Fitting a nanobody to the helices of a HEAT repeat protein

The surface covered by this nanobody was formed mainly by two helical stretches and the loops that follow them, on a HEAT repeat protein from Nocardiopsaceae. All structures and binding outcomes here were computational predictions, not experimental measurements.

The target sequence was: MRYEEPERFEREDLARAQMSGDAGEVCSVLIGLVFHDGDWKWLQDTCLGLMDHDAGEVRTCAVTGMGHIARMYGNIEKDVVTHALERMRMDSKTAGAAENALEDIHIFSS

The starting nanobody, a VHH of 116 residues, was: QVQLVESGGGLVQPGGRLRLSCAASGFTFPIELMQWYRQSPGTERELVAAILIENGQTDYGDSVKGRFTISRDNAKTTVYLEMNSLKPEDTATYYCSAWVNARYYWGRGTQVTVSS

Co-folded model of the target and the binder:
């Protein structure tokens, strides 16, 4: 029996996923990039941009991804990210994810 | 300042043709993806066509395949939507969008009305 390896994505896959119009594909690629890309600043800016996405599912995974960046790297632009996450608390689709991400920032970022 | 400006909308008879343009300006990074969306009152926004700017790869919504063609200019700052064999159900506001450096930008839209 073989393990299923995690799918590895490149940054160009995010543009292709957006091209498809499939919110689930955008989220899968975004989260994969959060785990694999390694550039916390690029990842942060990408999540910040996707918090304005038309699909609530994408906004939610962008918020979740932000918390994960804080957990993995321990370094983010706190003021910018906190303001964005406070805005996301006002959106009923993202409010719970935003509270979790704010907690991660408090715990894990310097 | 960044802008996406749609043009070319109007009133046309069924079976007619229109060509929409979306001109991008003010971006300091290369545009990676441009798309056309449309929305009629009381409906959800629908993807119409998309183009990856560097390699020219395209995709289309099922309802417009074979009738609509997306293309780009040589400078890669303007995209076009050639709309052929127009039907009343193509009536909508058509929006251009651009994906640039992890940011998503929208135009104001242009109205297309297909009516006999």
């Amino acid at each position: 029996m073989r393990y299923e390896e995690p799918e590895r994505f490149e940054r160009e896959d995010l543009a292709r996923a957006q091209m498809s119009g499939d919110a689930g594909e955008v989220c899968s690629v975004l989260i994969g990039l959060v785990f694999h890309d390694g550039d916390w600043k690029w990842l942060q800016d990408t999540c910040l941009g996707l918090m304005d996405h038309d699909a609530g599912e994408v906004r939610t995974c962008a918020v979740t991804g932000m918390g994960h960046i804080a957990r993995m790297y321990g370094n983010i632009e706190k003021d910018v990210v906190t303001h964005a996450l406070e805005r996301m608390r006002m959106d009923s689709k993202t409010a719970g994810a935003a509270e979790n991400a704010l907690e991660d920032i408090h715990i894990f970022s310097s | 300042q960044v802008q996406l400006v749609e043009s070319g909308g109007g009133l046309v008879q069924p079976g007619g043709r229109l060509r929409l343009s979306c001109a991008a300006s003010g971006f300091t990074f290369p545009i990676e993806l441009m798309q056309w969306y449309r929305q009629s009152p009381g409906t959800e926004r629908e993807l119409v066509a998309a183009i990856l700017i560097e390699n020219g790869q395209t995709d289309y919504g099922d309802s417009v395949k074979g009738r609509f063609t997306i293309s780009r200019d040589n400078a890669k700052t303007t995209v076009y939507l050639e709309m052929n064999s127009l039907k009343p159900e193509d009536t909508a506001t058509y929006y251009c969008s651009a994906w640039v450096n992890a940011r998503y930008y929208w135009g104001r839209g242009t109205q297309v009305t297909v009516s006999s």

Numbering runs sequentially along each chain, without any antibody scheme. At the start, the binder's L33, A50, L52, Q57 and D59 surrounded target M19, while its Q35, Y37 and Y104 hydrogen bonded to target Q18. Binder W99 and A102 reached the second helical stretch, and framework R45 formed a salt bridge with target D54. Each mutant changed the binder and was compared with the parent sequence, meaning the best design up to that point.

The first mutant, T58Q, scored level with the parent sequence. This CDR2 threonine only grazed target M19, and the longer glutamine did the same, suggesting that the position contributed little to the interface.

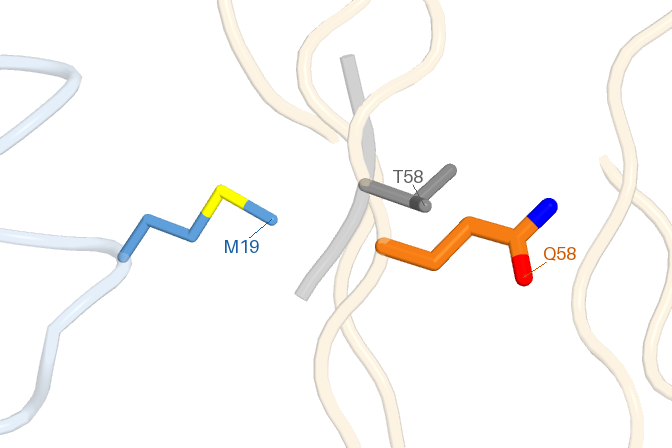
T58Q is shown near target M19, with the old side chain in gray, the new one in orange and target residues in blue. In every panel, a dashed line is a polar contact in that particular model; the text goes by what most predictions agree on, which may be fewer bonds.

A50W was predicted to destabilize the complex. The alanine, in CDR2, had rested against target M19. The mutant could not be placed reliably on the target, so its contacts were unknown, but a large indole ring may not have fitted where a methyl group already reached the methionine.

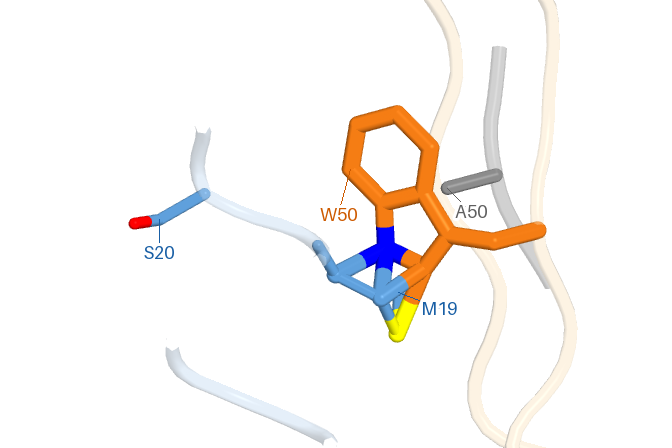
A50W is shown with target M19 and S20.

With A102G, predicted affinity was essentially unchanged. The CDR3 alanine had touched target T46, and glycine removed its methyl group. The mutant's position was uncertain, but the result hinted that this small contact was worth little.

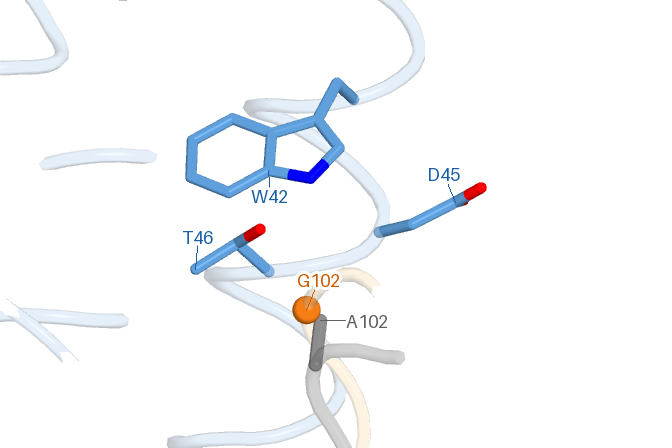
A102G is shown with target W42, D45 and T46.

W99F scored below the parent sequence. This CDR3 tryptophan had lain across target L14, Q18 and L50, bridging the two stretches. No dependable model of the mutant emerged, though phenylalanine's smaller ring plausibly covered less of that surface.

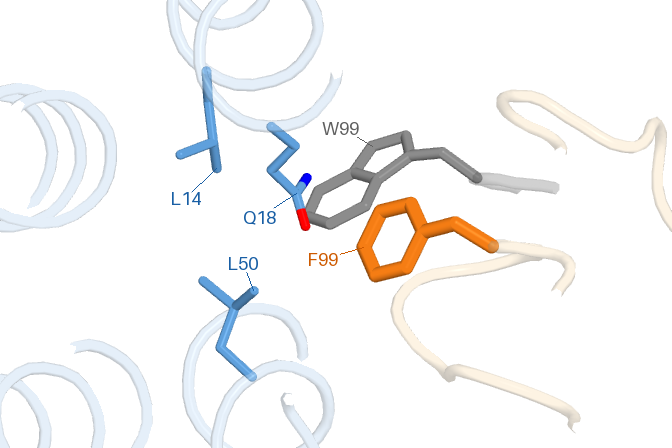
W99F is shown with target L14, Q18 and L50.

T58I made no appreciable difference to predicted affinity. Isoleucine offered a hydrophobic group where threonine had skimmed target M19, although its placement remained unresolved. Neither a polar nor a nonpolar replacement had mattered here, as would be expected at the rim of an interface.

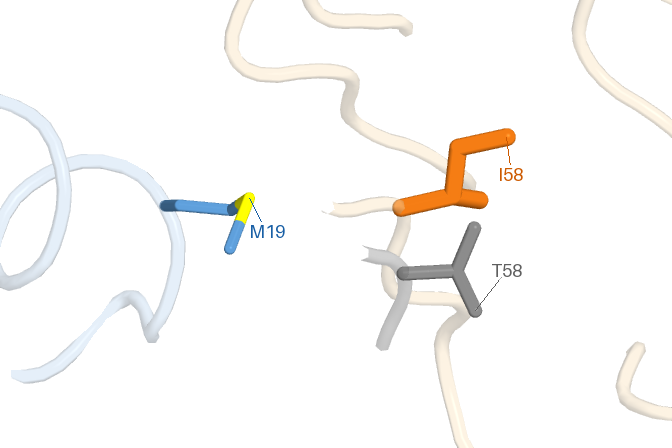
T58I is shown with target M19.

For L33Y/L52V/D59N, predicted affinity fell. In the parent, L33 in CDR1 had contacted target Q18 and M19, while in CDR2, L52 had met A15 and M19 and D59 had met M19. The mutant enlarged one neighbor of the methionine, shortened another and neutralized the third. With three changes and no trustworthy structure, the loss could not be assigned to any one.

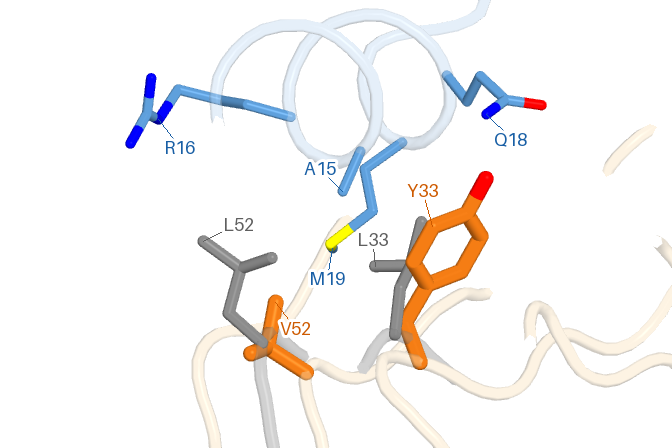
L33Y and L52V are shown with target A15, R16, Q18 and M19.

A50M scored below the parent sequence. Methionine is slimmer and more flexible than tryptophan, but still much longer than the alanine that touched target M19. Its contacts could not be established, yet the two results together suggested that there was little spare room here.

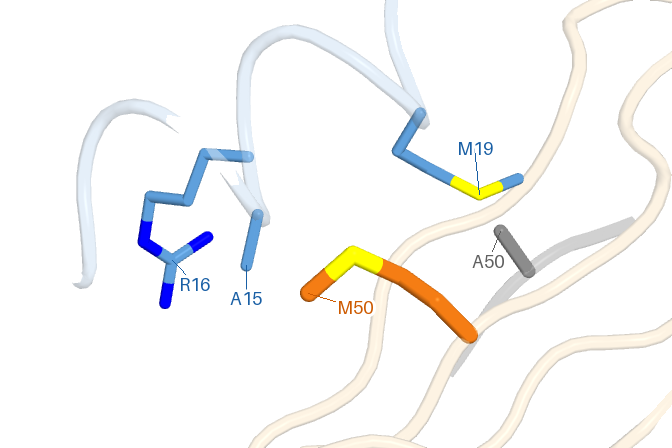
A50M is shown with target A15, R16 and M19.

Y104F was predicted to stabilize the complex. The CDR3 tyrosine had both leaned against target Q18 and hydrogen bonded to it. Phenylalanine, lacking the hydroxyl, kept only the packing, and elsewhere binder L52 gained a contact with target R16. A small shift in the fit may have outweighed the lost bond, though the contacts did not settle this. The mutant became the parent sequence.

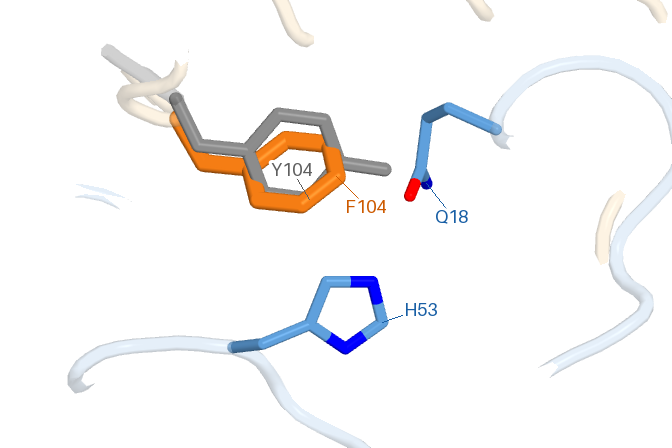
Y104F is shown with target Q18 and H53.

L33F, added to that parent, scored far below it. Leucine had fitted against target Q18 and M19, and the mutant gave no reliable arrangement to compare. The broader, rigid ring may have been hard to accommodate among the neighbors it had in this sequence.

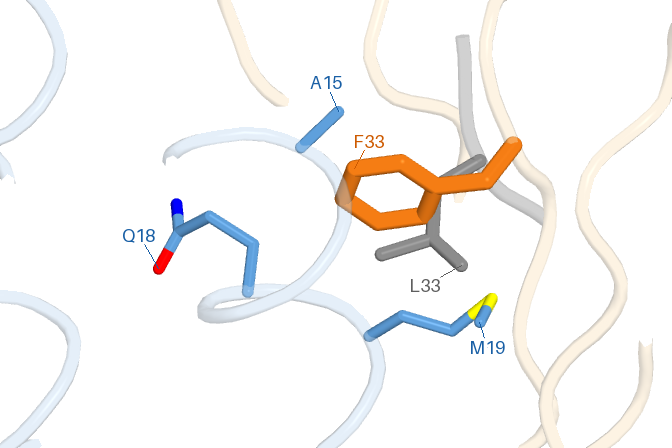
L33F is shown with target A15, Q18 and M19.

With A50W/W99S/R103Q, predicted affinity fell steeply. The mutant put bulk beside target M19, removed the ring that had spanned L14, Q18 and L50, and replaced a CDR3 arginine lying against G49. Its binding geometry was undetermined. Earlier results made the changes at 50 and 99 likely contributors, while the effect of R103Q could not be separated.

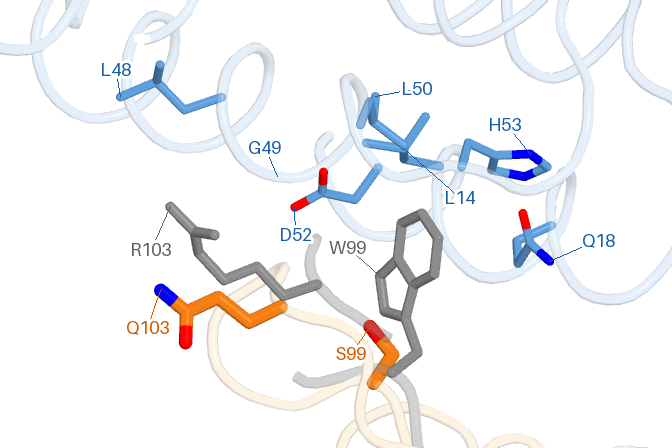
W99S and R103Q, laid onto the earlier design's pose, are shown with target residues including L14, Q18, G49 and L50.

A50M/Q57R/R103W was predicted to destabilize the complex severely. Binder A50 and Q57 had both touched target M19, and R103 had touched G49. All three side chains grew, and the model could not settle on a placement. A50M had already been unfavorable alone, and a positive charge at 57 may have been poorly suited to a patch that included target R16, but the individual costs were unknown.

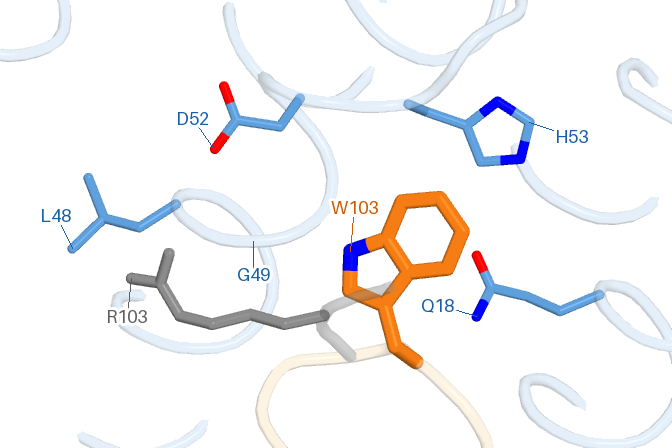
R103W is shown with target Q18, L48, G49, D52 and H53.

The single change L52S scored far below the parent sequence. The leucine had covered target A15, R16 and M19. Although the mutant's contacts were uncertain, a short polar serine could hardly supply the same nonpolar surface, so lost packing was the likely explanation.

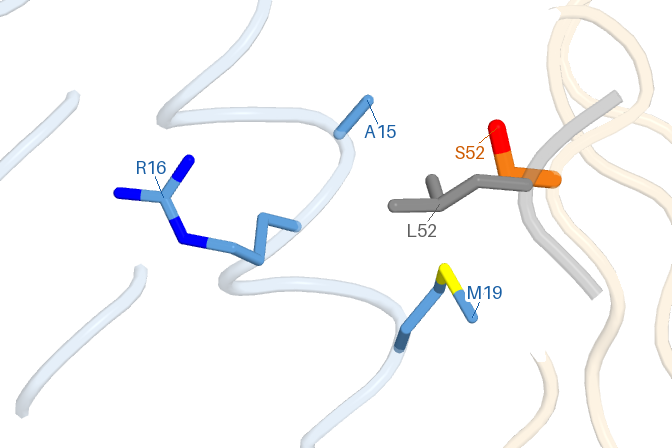
L52S is shown with target A15, R16 and M19.

For L33F/Q57D/A102T, predicted affinity rose, and the mutant took over as the parent sequence. Binder F33 kept leucine's contacts with target Q18 and M19 and added A15. Binder D57 gave up glutamine's contact with M19 and formed a salt bridge with target R16, pairing opposite charges. Where alanine had by then been touching target T46 and L50, the larger T102 met W42, D45 and T46. Elsewhere, binder W99 gained target G49, L52 lost A15 and R16, and D59 lost M19.

L33F alone had been strongly unfavorable on this same parent, so the other changes either compensated for it or allowed a fit that suited the ring. Neither Q57D nor A102T was tried alone, and the credit belonged to the combination.

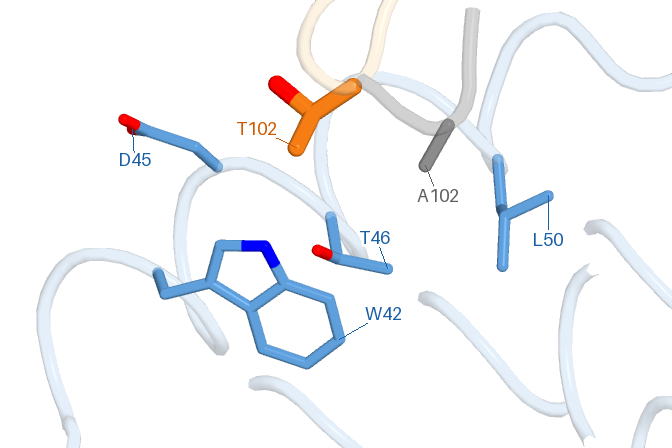
A102T is shown with target W42, D45, T46 and L50.

F104Y, which restored the original tyrosine, scored far above the parent sequence. In that parent, the phenylalanine had come to rest against target H53. Tyrosine kept this contact and hydrogen bonded to target Q18, while binder E32 in CDR1 gained a contact with target A15. The same hydroxyl had been better removed in the starting design, so its value apparently depended on the surrounding fit, which now let the side chain engage both H53 and Q18. This mutant was carried forward.

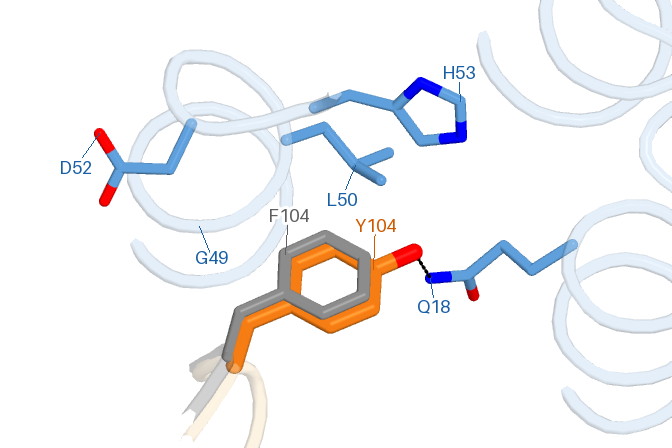
F104Y is shown with target Q18, G49, L50, D52 and H53.

L52Y/D59F/W99L was predicted to destabilize the complex greatly. In the parent, binder L52 had contacted target M19, D59 had contacted S20, and W99 had covered Q18, G49 and L50. No credible placement was found for the mutant. Two new rings may have crowded CDR2, and leucine may have left a gap in CDR3, but these effects could not be told apart.

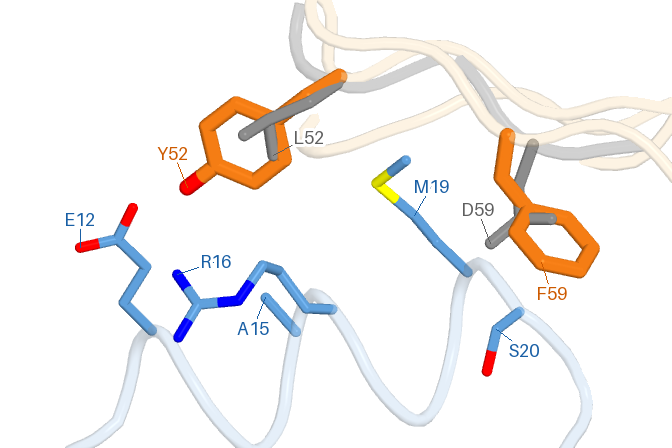
L52Y and D59F are shown with target E12, A15, R16, M19 and S20.

With W99F/T102Y/Y104F, predicted affinity fell sharply. These CDR3 changes shrank the ring over target Q18, G49 and L50, put a bulky tyrosine where threonine had met W42, D45 and T46, and removed the hydroxyl bonded to Q18. The mutant's structure was uncertain. The loss agreed with W99F alone and with the recent gain from tyrosine at 104, leaving the role of T102Y open.

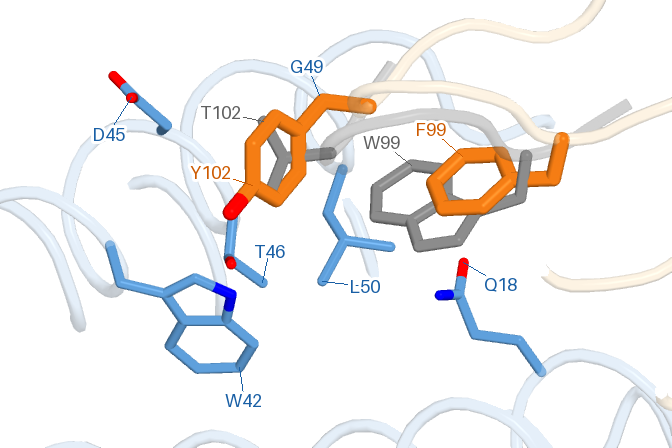
T102Y and W99F are shown with target Q18, W42, D45, T46, G49 and L50.

The best design overall was therefore the one produced by F104Y, which differed from the start only by L33F/Q57D/A102T. It scored far above the starting nanobody, and its interface was predicted with confidence.

Its sequence was: QVQLVESGGGLVQPGGRLRLSCAASGFTFPIEFMQWYRQSPGTERELVAAILIENGDTDYGDSVKGRFTISRDNAKTTVYLEMNSLKPEDTATYYCSAWVNTRYYWGRGTQVTVSS

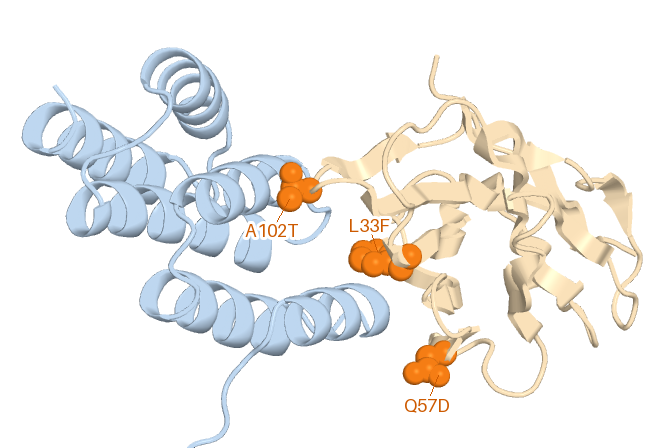
The whole final complex is shown with the target in pale blue, the binder in pale orange and the side chains that differ from the start as orange spheres.

Taken together, the predictions favored a binder built around target Q18 and M19. Around M19, they preferred a small alanine at binder position 50 and a hydrophobic leucine at 52. At Q18, the final design placed a hydrogen bond from binder Q35 to the backbone, a broad tryptophan at 99 that also covered target G49 and L50, and a tyrosine at 104 whose ring met target H53. They favored F33, D57 and T102 as a set, providing a ring over target A15, Q18 and M19, a negative charge opposite R16, and a compact side chain against W42, D45 and T46. With that set in place, they strongly favored keeping the hydroxyl at 104.

Binder position 58 tolerated both replacements tried. The predictions argued against bulk at 50, a small polar residue at 52, a smaller side chain at 99, and phenylalanine at 33 without its accompanying changes.